Biochemist: What is the target, and what are we starting from?

Structural biologist: It is a VRR-NUC domain-containing protein from the Patescibacteria group. Every structure and binding outcome here is a computed prediction, with nothing measured experimentally.

Biochemist: The target sequence is: MAKRGKIGQARHDGKVQQRLNHYKDQGFSVKADLPDRAKPRKIGGRIPDIVAKKGKQLIVEEIETASTKNSDKDQQTRLREGTKKLGGTFKIIIAK

The starting minibinder, 71 residues long, is: MSPEVLREIRAAVRTQAEDNGLSPRQAEAALRFARRKVREEGRGLSLREIREEVMMGLLMDPEAERLIDAA

Here is the predicted structure of the unmutated complex.
């Protein structure tokens, strides 16, 4: 039983929800990869945790925990490059 | 609509269709949405800005999602 995985997933999803609320409060249209929502469409061939758009501003976020922040550089690279091609800003957010 | 603009729209739709596995009918719905979006909102935009607006609309616009999913 991988309780570390479930705790890490809960921290990850909690942070995704927090970022979603933050951008919605700022007037962005937001899609978020959360269990109770349809997944965002892929960017760079990968599903982002957060995609937020307001006017011409596009922000893409990937949320990592301490255990995952160094674990999938390919995921981060593909999302970063895909976001750049869209003229957006890519951020990595660490969930504690 | 200029041939260059239409080419940019088609390229954006193709990228989304390939990335997200859209059927031919879904890709056509995406194209109709994208052409309409550029017609209504694309005046004065560069080719890059048009491509970015189409891609962002296909990613984020609930109308695009509804039209594509229903196709």
């Amino acid at each position: 039983m991988a309780k570390r995985g479930k705790i890490g997933q809960a921290r990850h999803d909690g942070k995704v929800q927090q970022r979603l609320n933050h951008y919605k409060d700022q007037g962005f249209s937001v899609k978020a990869d959360l269990p109770d929502r349809a997944k965002p469409r892929k960017i760079g061939g990968r599903i982002p945790d957060i995609v937020a758009k307001k006017g011409k501003q596009l922000i893409v976020e990937e949320i990592e925990t301490a255990s995952t922040k160094n674990s999938d550089k390919d995921q981060q690279t593909r999302l970063r490059e895909g976001t750049k091609k869209l003229g957006g800003t890519f951020k990595i957010i660490i969930a504690k | 609509m200029s041939p260059e603009v239409l080419r940019e729209i088609r390229a954006a739709v193709r990228t989304q269709a390939e990335d997200n596995g859209l059927s031919p009918r879904q890709a056509e719905a995406a194209l109709r949405f994208a052409r309409r979006k550029v017609r209504e909102e694309g005046r004065g935009l560069s080719l890059r800005e048009i491509r970015e607006e189409v891609m962002m609309g296909l990613l984020m616009d609930p109308e695009a999602e509804r039209l594509i999913d229903a196709a």

Where does it sit?

Structural biologist: Binder helix 3 lies across target strands carrying K31, V51, K53 and L58, and reaches L86 on a target helix. Binder helices 1 and 4 meet the target loop around R41. The site mixes hydrophobic side chains with many positive charges.

Biochemist: Each trial changes the best design so far, the parent. What does M60V do in binder helix 3?

Structural biologist: It ranks worse. Methionine rests against target S29, V30, K31, V51 and K53, whereas the valine variant cannot be placed reliably. Valine may be too short to span that surface.

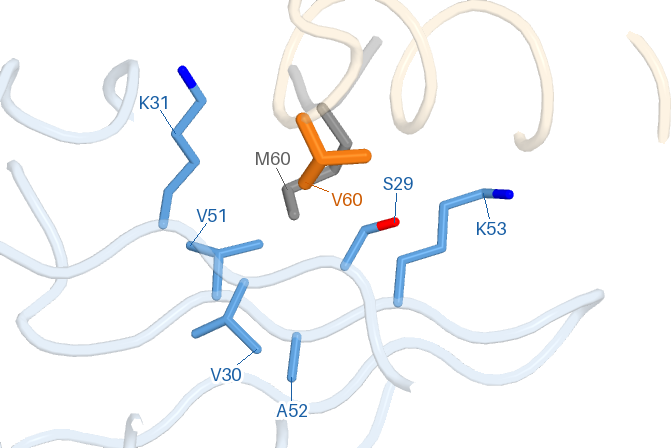
M60V beside target S29, K31, V51 and K53, with the old side chain gray, the new one orange and target residues blue. Dashes in these pictures mark polar contacts in a single prediction; the discussion ignores those that don't recur across predictions.

Biochemist: And a longer side chain, M60R?

Structural biologist: The predicted effect is negative, and the binding mode becomes uncertain. Arginine has the reach, but its charge would probably be unwelcome between target K31 and K53.

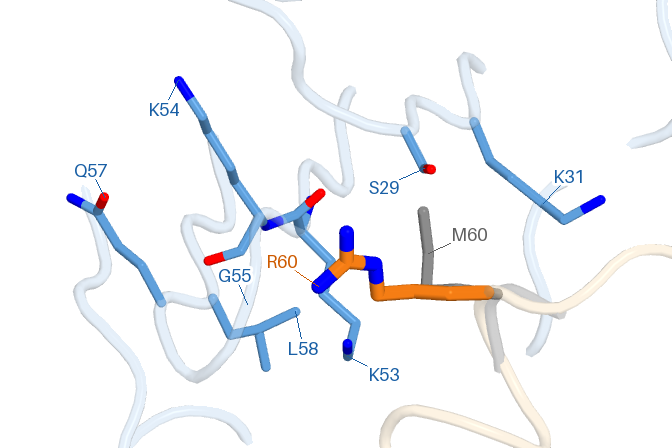
M60R laid onto the parent's pose, near target S29, K31, K53 and L58.

Biochemist: What about M60I?

Structural biologist: It is expected to hurt, again with no dependable placement. Since isoleucine is hydrophobic too, I infer that these strands favor methionine's flexible, unbranched shape. M60 stays.

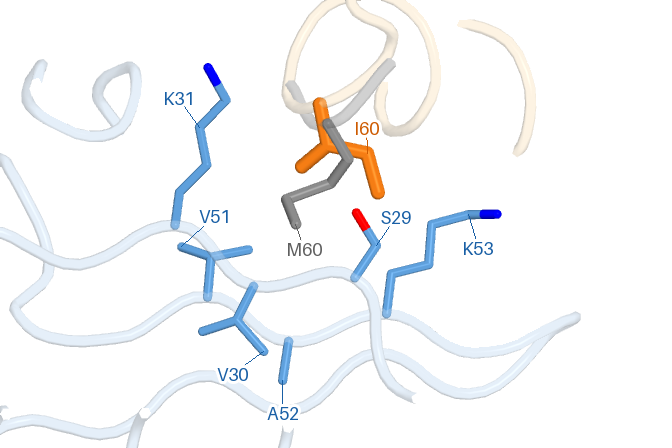
M60I with target S29, V30, K31, V51 and K53.

Biochemist: How does I68Q fare in binder helix 4?

Structural biologist: It ranks about the same, so the parent stands. Both residues only graze target R41, suggesting that this position need not be hydrophobic.

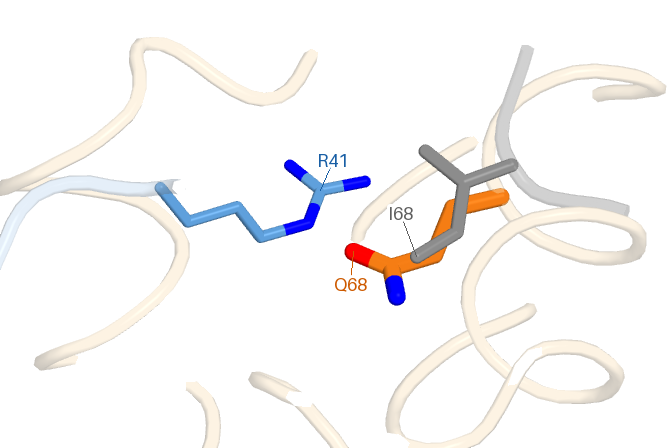
I68Q beside target R41.

Biochemist: And L58W in binder helix 3?

Structural biologist: That ranks worse. The leucine only brushes target R41, yet with tryptophan the complex becomes uncertain. The contacts don't explain it, though the extra bulk might disturb the binder's own packing.

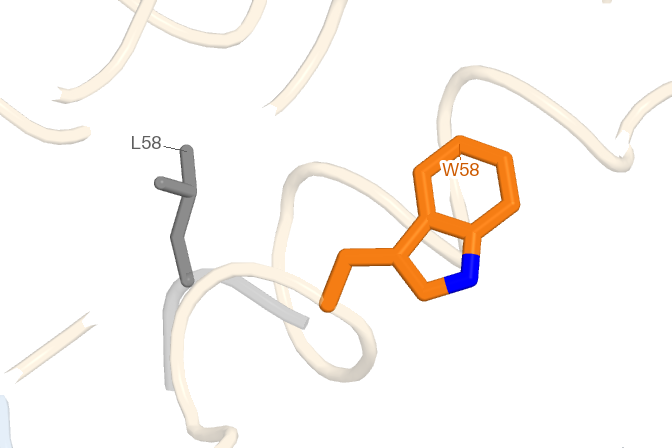
L58W laid onto the parent's pose, with no target residue close enough to draw.

Biochemist: What does E52I do on the same helix?

Structural biologist: It is expected to help, and joins the parent. Both side chains lie against target L86, but isoleucine presumably offers that leucine a better hydrophobic partner than charged glutamate does.

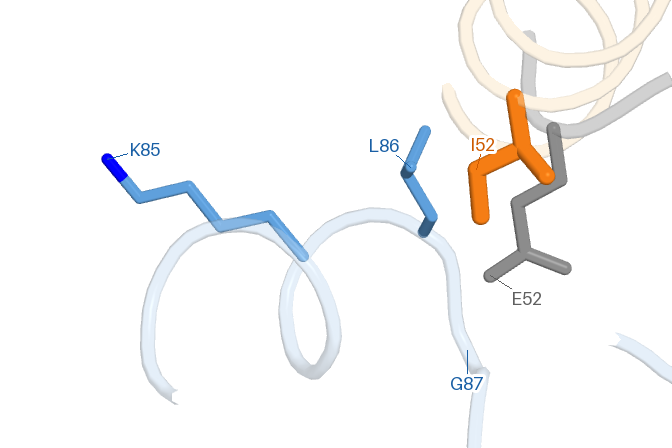
E52I with target K85, L86 and G87.

Biochemist: One turn along, what about M56R?

Structural biologist: It ranks far better and is carried forward. Methionine leans on target K53. Arginine keeps that contact and adds hydrogen bonds to the backbone of target K56, L86 and G87. Its tip can donate to several carbonyl oxygens at once, which probably explains why a positive residue suits this spot despite the nearby lysines.

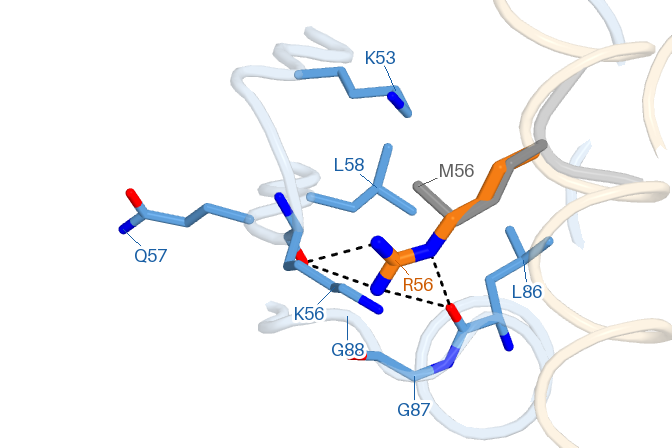
M56R among target K53, K56, L86 and G87.

Biochemist: What happens with E53D in binder helix 3 together with I68A?

Structural biologist: The predicted effect is strongly negative. Shortening binder E53 removes its faint contact with target K56, while position 68 still skims target R41. Binder D69 also loses its salt bridge to that arginine. Neither substitution can be blamed alone.

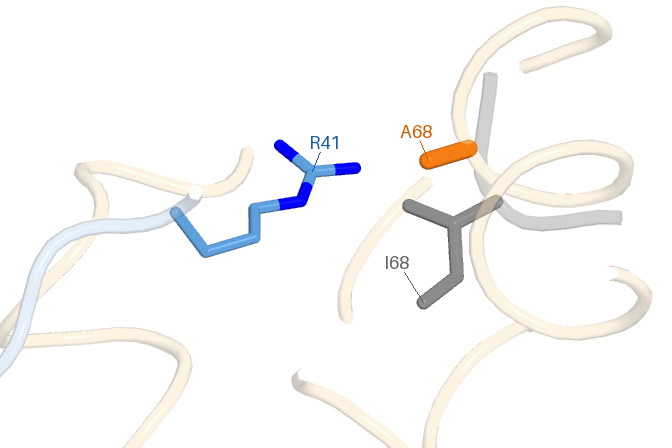
I68A beside target R41.

Biochemist: And D69E in binder helix 4?

Structural biologist: The predicted effect is neutral, so D69 stays. Glutamate keeps the charge but loses the salt bridge to target R41, while binder R56 gains packing against target L86. Either the bridge matters little or that gain offsets it.

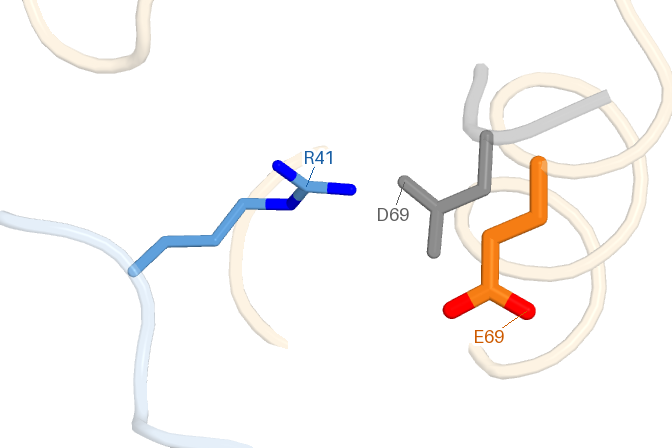
D69E beside target R41.

Biochemist: What about L22Y in a binder loop, paired with V54A in helix 3?

Structural biologist: The pair ranks better, and both enter the parent. Position 22 remains at the fringe of target R41, and position 54 has no lasting target contact either way. The gains lie in binder helix 1, where D19 now nestles against target G44 and G45, and N20 against target K42. That helix may settle differently, but the credit cannot be divided.

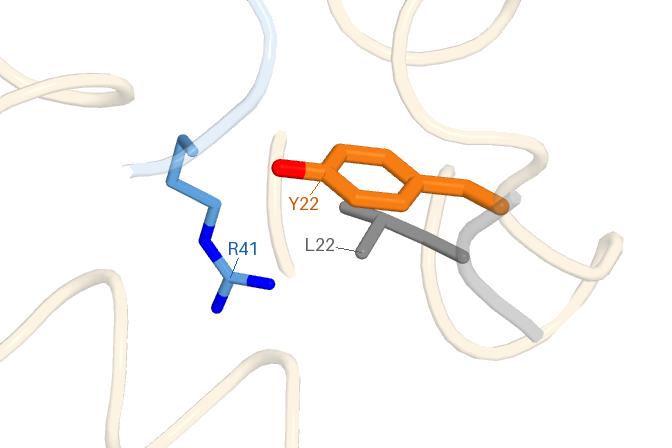
L22Y beside target R41.

Biochemist: Back in helix 4, how does I68S do?

Structural biologist: It is expected to hurt badly. The glancing contact with target R41 persists, but binder D69 loses its bridge to that residue. D69E lost it without penalty, so this is an incomplete explanation. As glutamine is tolerated at 68, the binder may need a reasonably large side chain there to support helix 4.

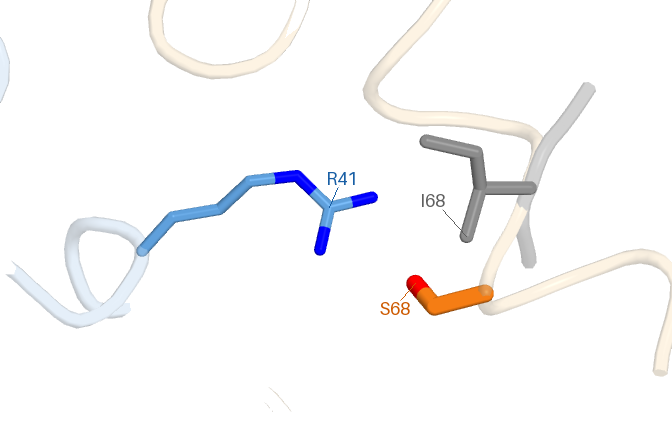
I68S beside target R41.

Biochemist: And D19L in binder helix 1?

Structural biologist: It ranks far worse. Aspartate fits against target G44 and G45 and hydrogen bonds to their backbone, while the leucine variant has no trustworthy placement. Glycines leave the backbone accessible, and leucine's inability to bond to it is a likely cause.

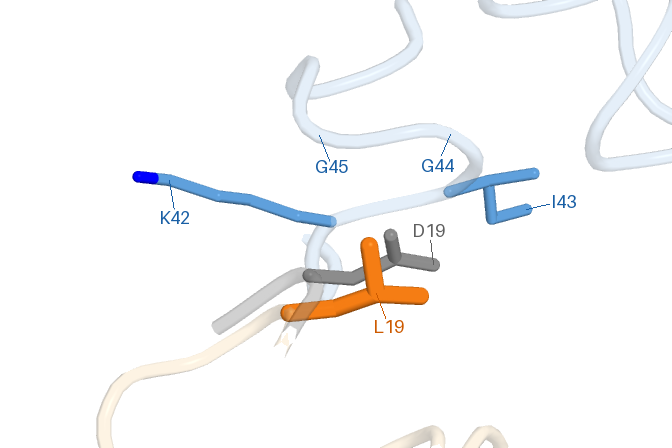
D19L with target K42, I43, G44 and G45.

Biochemist: What if R56M restores the binder's original methionine?

Structural biologist: The predicted effect is large and negative. Methionine touches target K53 and L58, but the bonds to the backbone of target K56, L86 and G87 vanish. Binder D19 also loses its bond to target G45, and binder I52 its contact with target L86. Arginine therefore seems to steady the wider interface.

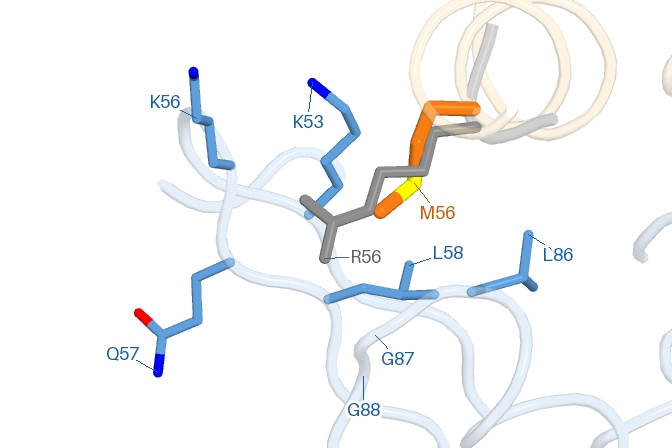
R56M among target K53, K56, L58, L86 and G87.

Biochemist: How do M55Y and L58Y fare together in binder helix 3?

Structural biologist: They are expected to hurt greatly. Y55 lies against target K85 and L86 as methionine does, and position 58 still hardly reaches target R41. Binder E49 gains a salt bridge to target K56, while binder N20 loses its packing against target R41. The rings may shift the binder, though neither substitution is tested alone.

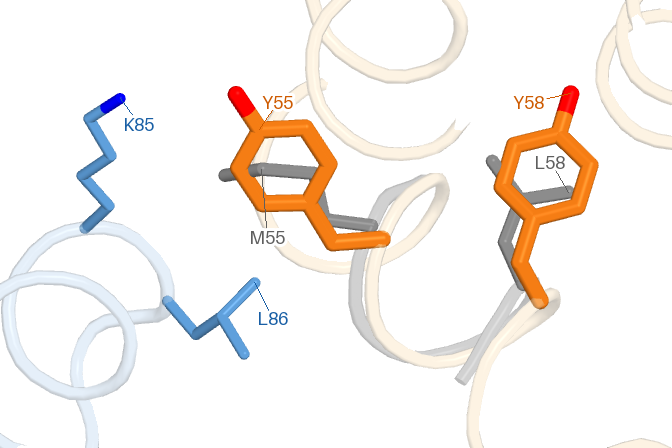
M55Y and L58Y with target K85 and L86.

Biochemist: What about a small polar residue, with R56S?

Structural biologist: That ranks far worse. Serine still meets target K53, but makes none of arginine's backbone bonds, presumably for lack of reach. Binder L59 also loses contact with target R41. The salt bridge from binder E49 to target K56 appears again without rescuing the design.

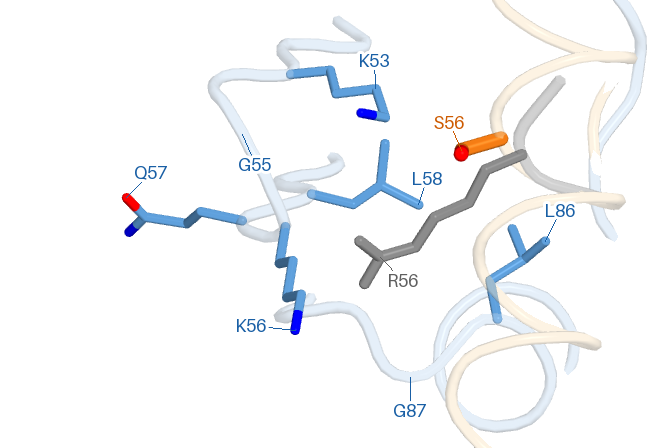
R56S among target K53, K56, L86 and G87.

Biochemist: And M55I next door?

Structural biologist: Its predicted effect is strongly negative. Methionine covers target K85 and L86, but isoleucine reaches only L86. Binder D19 also loses its packing against target G44 and its bonds to both glycines. A shorter, branched residue here may tilt the binder away from that loop.

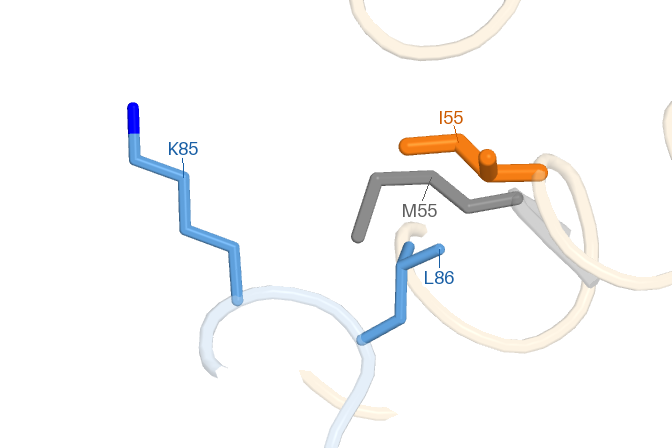
M55I with target K85 and L86.

Biochemist: Which design comes out best overall?

Structural biologist: The one carrying L22Y, E52I, V54A and M56R. It ranks far better than the start, and its interface is predicted with confidence.

Its sequence is: MSPEVLREIRAAVRTQAEDNGYSPRQAEAALRFARRKVREEGRGLSLREIRIEAMRGLLMDPEAERLIDAA

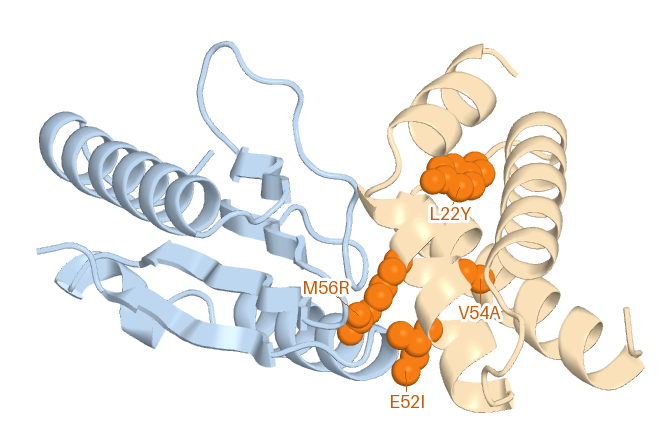
The whole final complex, with the target pale blue, the binder pale orange and the side chains of L22Y, E52I, V54A and M56R as orange spheres.

Biochemist: So what does this target want from a binder?

Structural biologist: The predictions favor hydrogen bonds to its backbone, from binder R56 to target K56, L86 and G87, and from binder D19 to target G44 and G45. Between those anchors they favor hydrophobic packing, with isoleucine at 52 against target L86, methionine at 55 across target K85 and L86, and methionine at 60 on the strands. Binder N20 and L59 contact the target's R41 loop, and binder E65 pairs with target K31, though no trial varies them. Binder Y22 and A54 are favored as a pair.

On the binder, the predictions argue against valine, isoleucine or arginine at 60, isoleucine at 55, leucine at 19, and methionine or serine at 56. They also disfavor tryptophan at 58, paired tyrosines at 55 and 58, and serine at 68, even though 58 and 68 scarcely meet the target. For all this site's positive charge, backbone bonding and side-chain fit appear to count for more than any one salt bridge.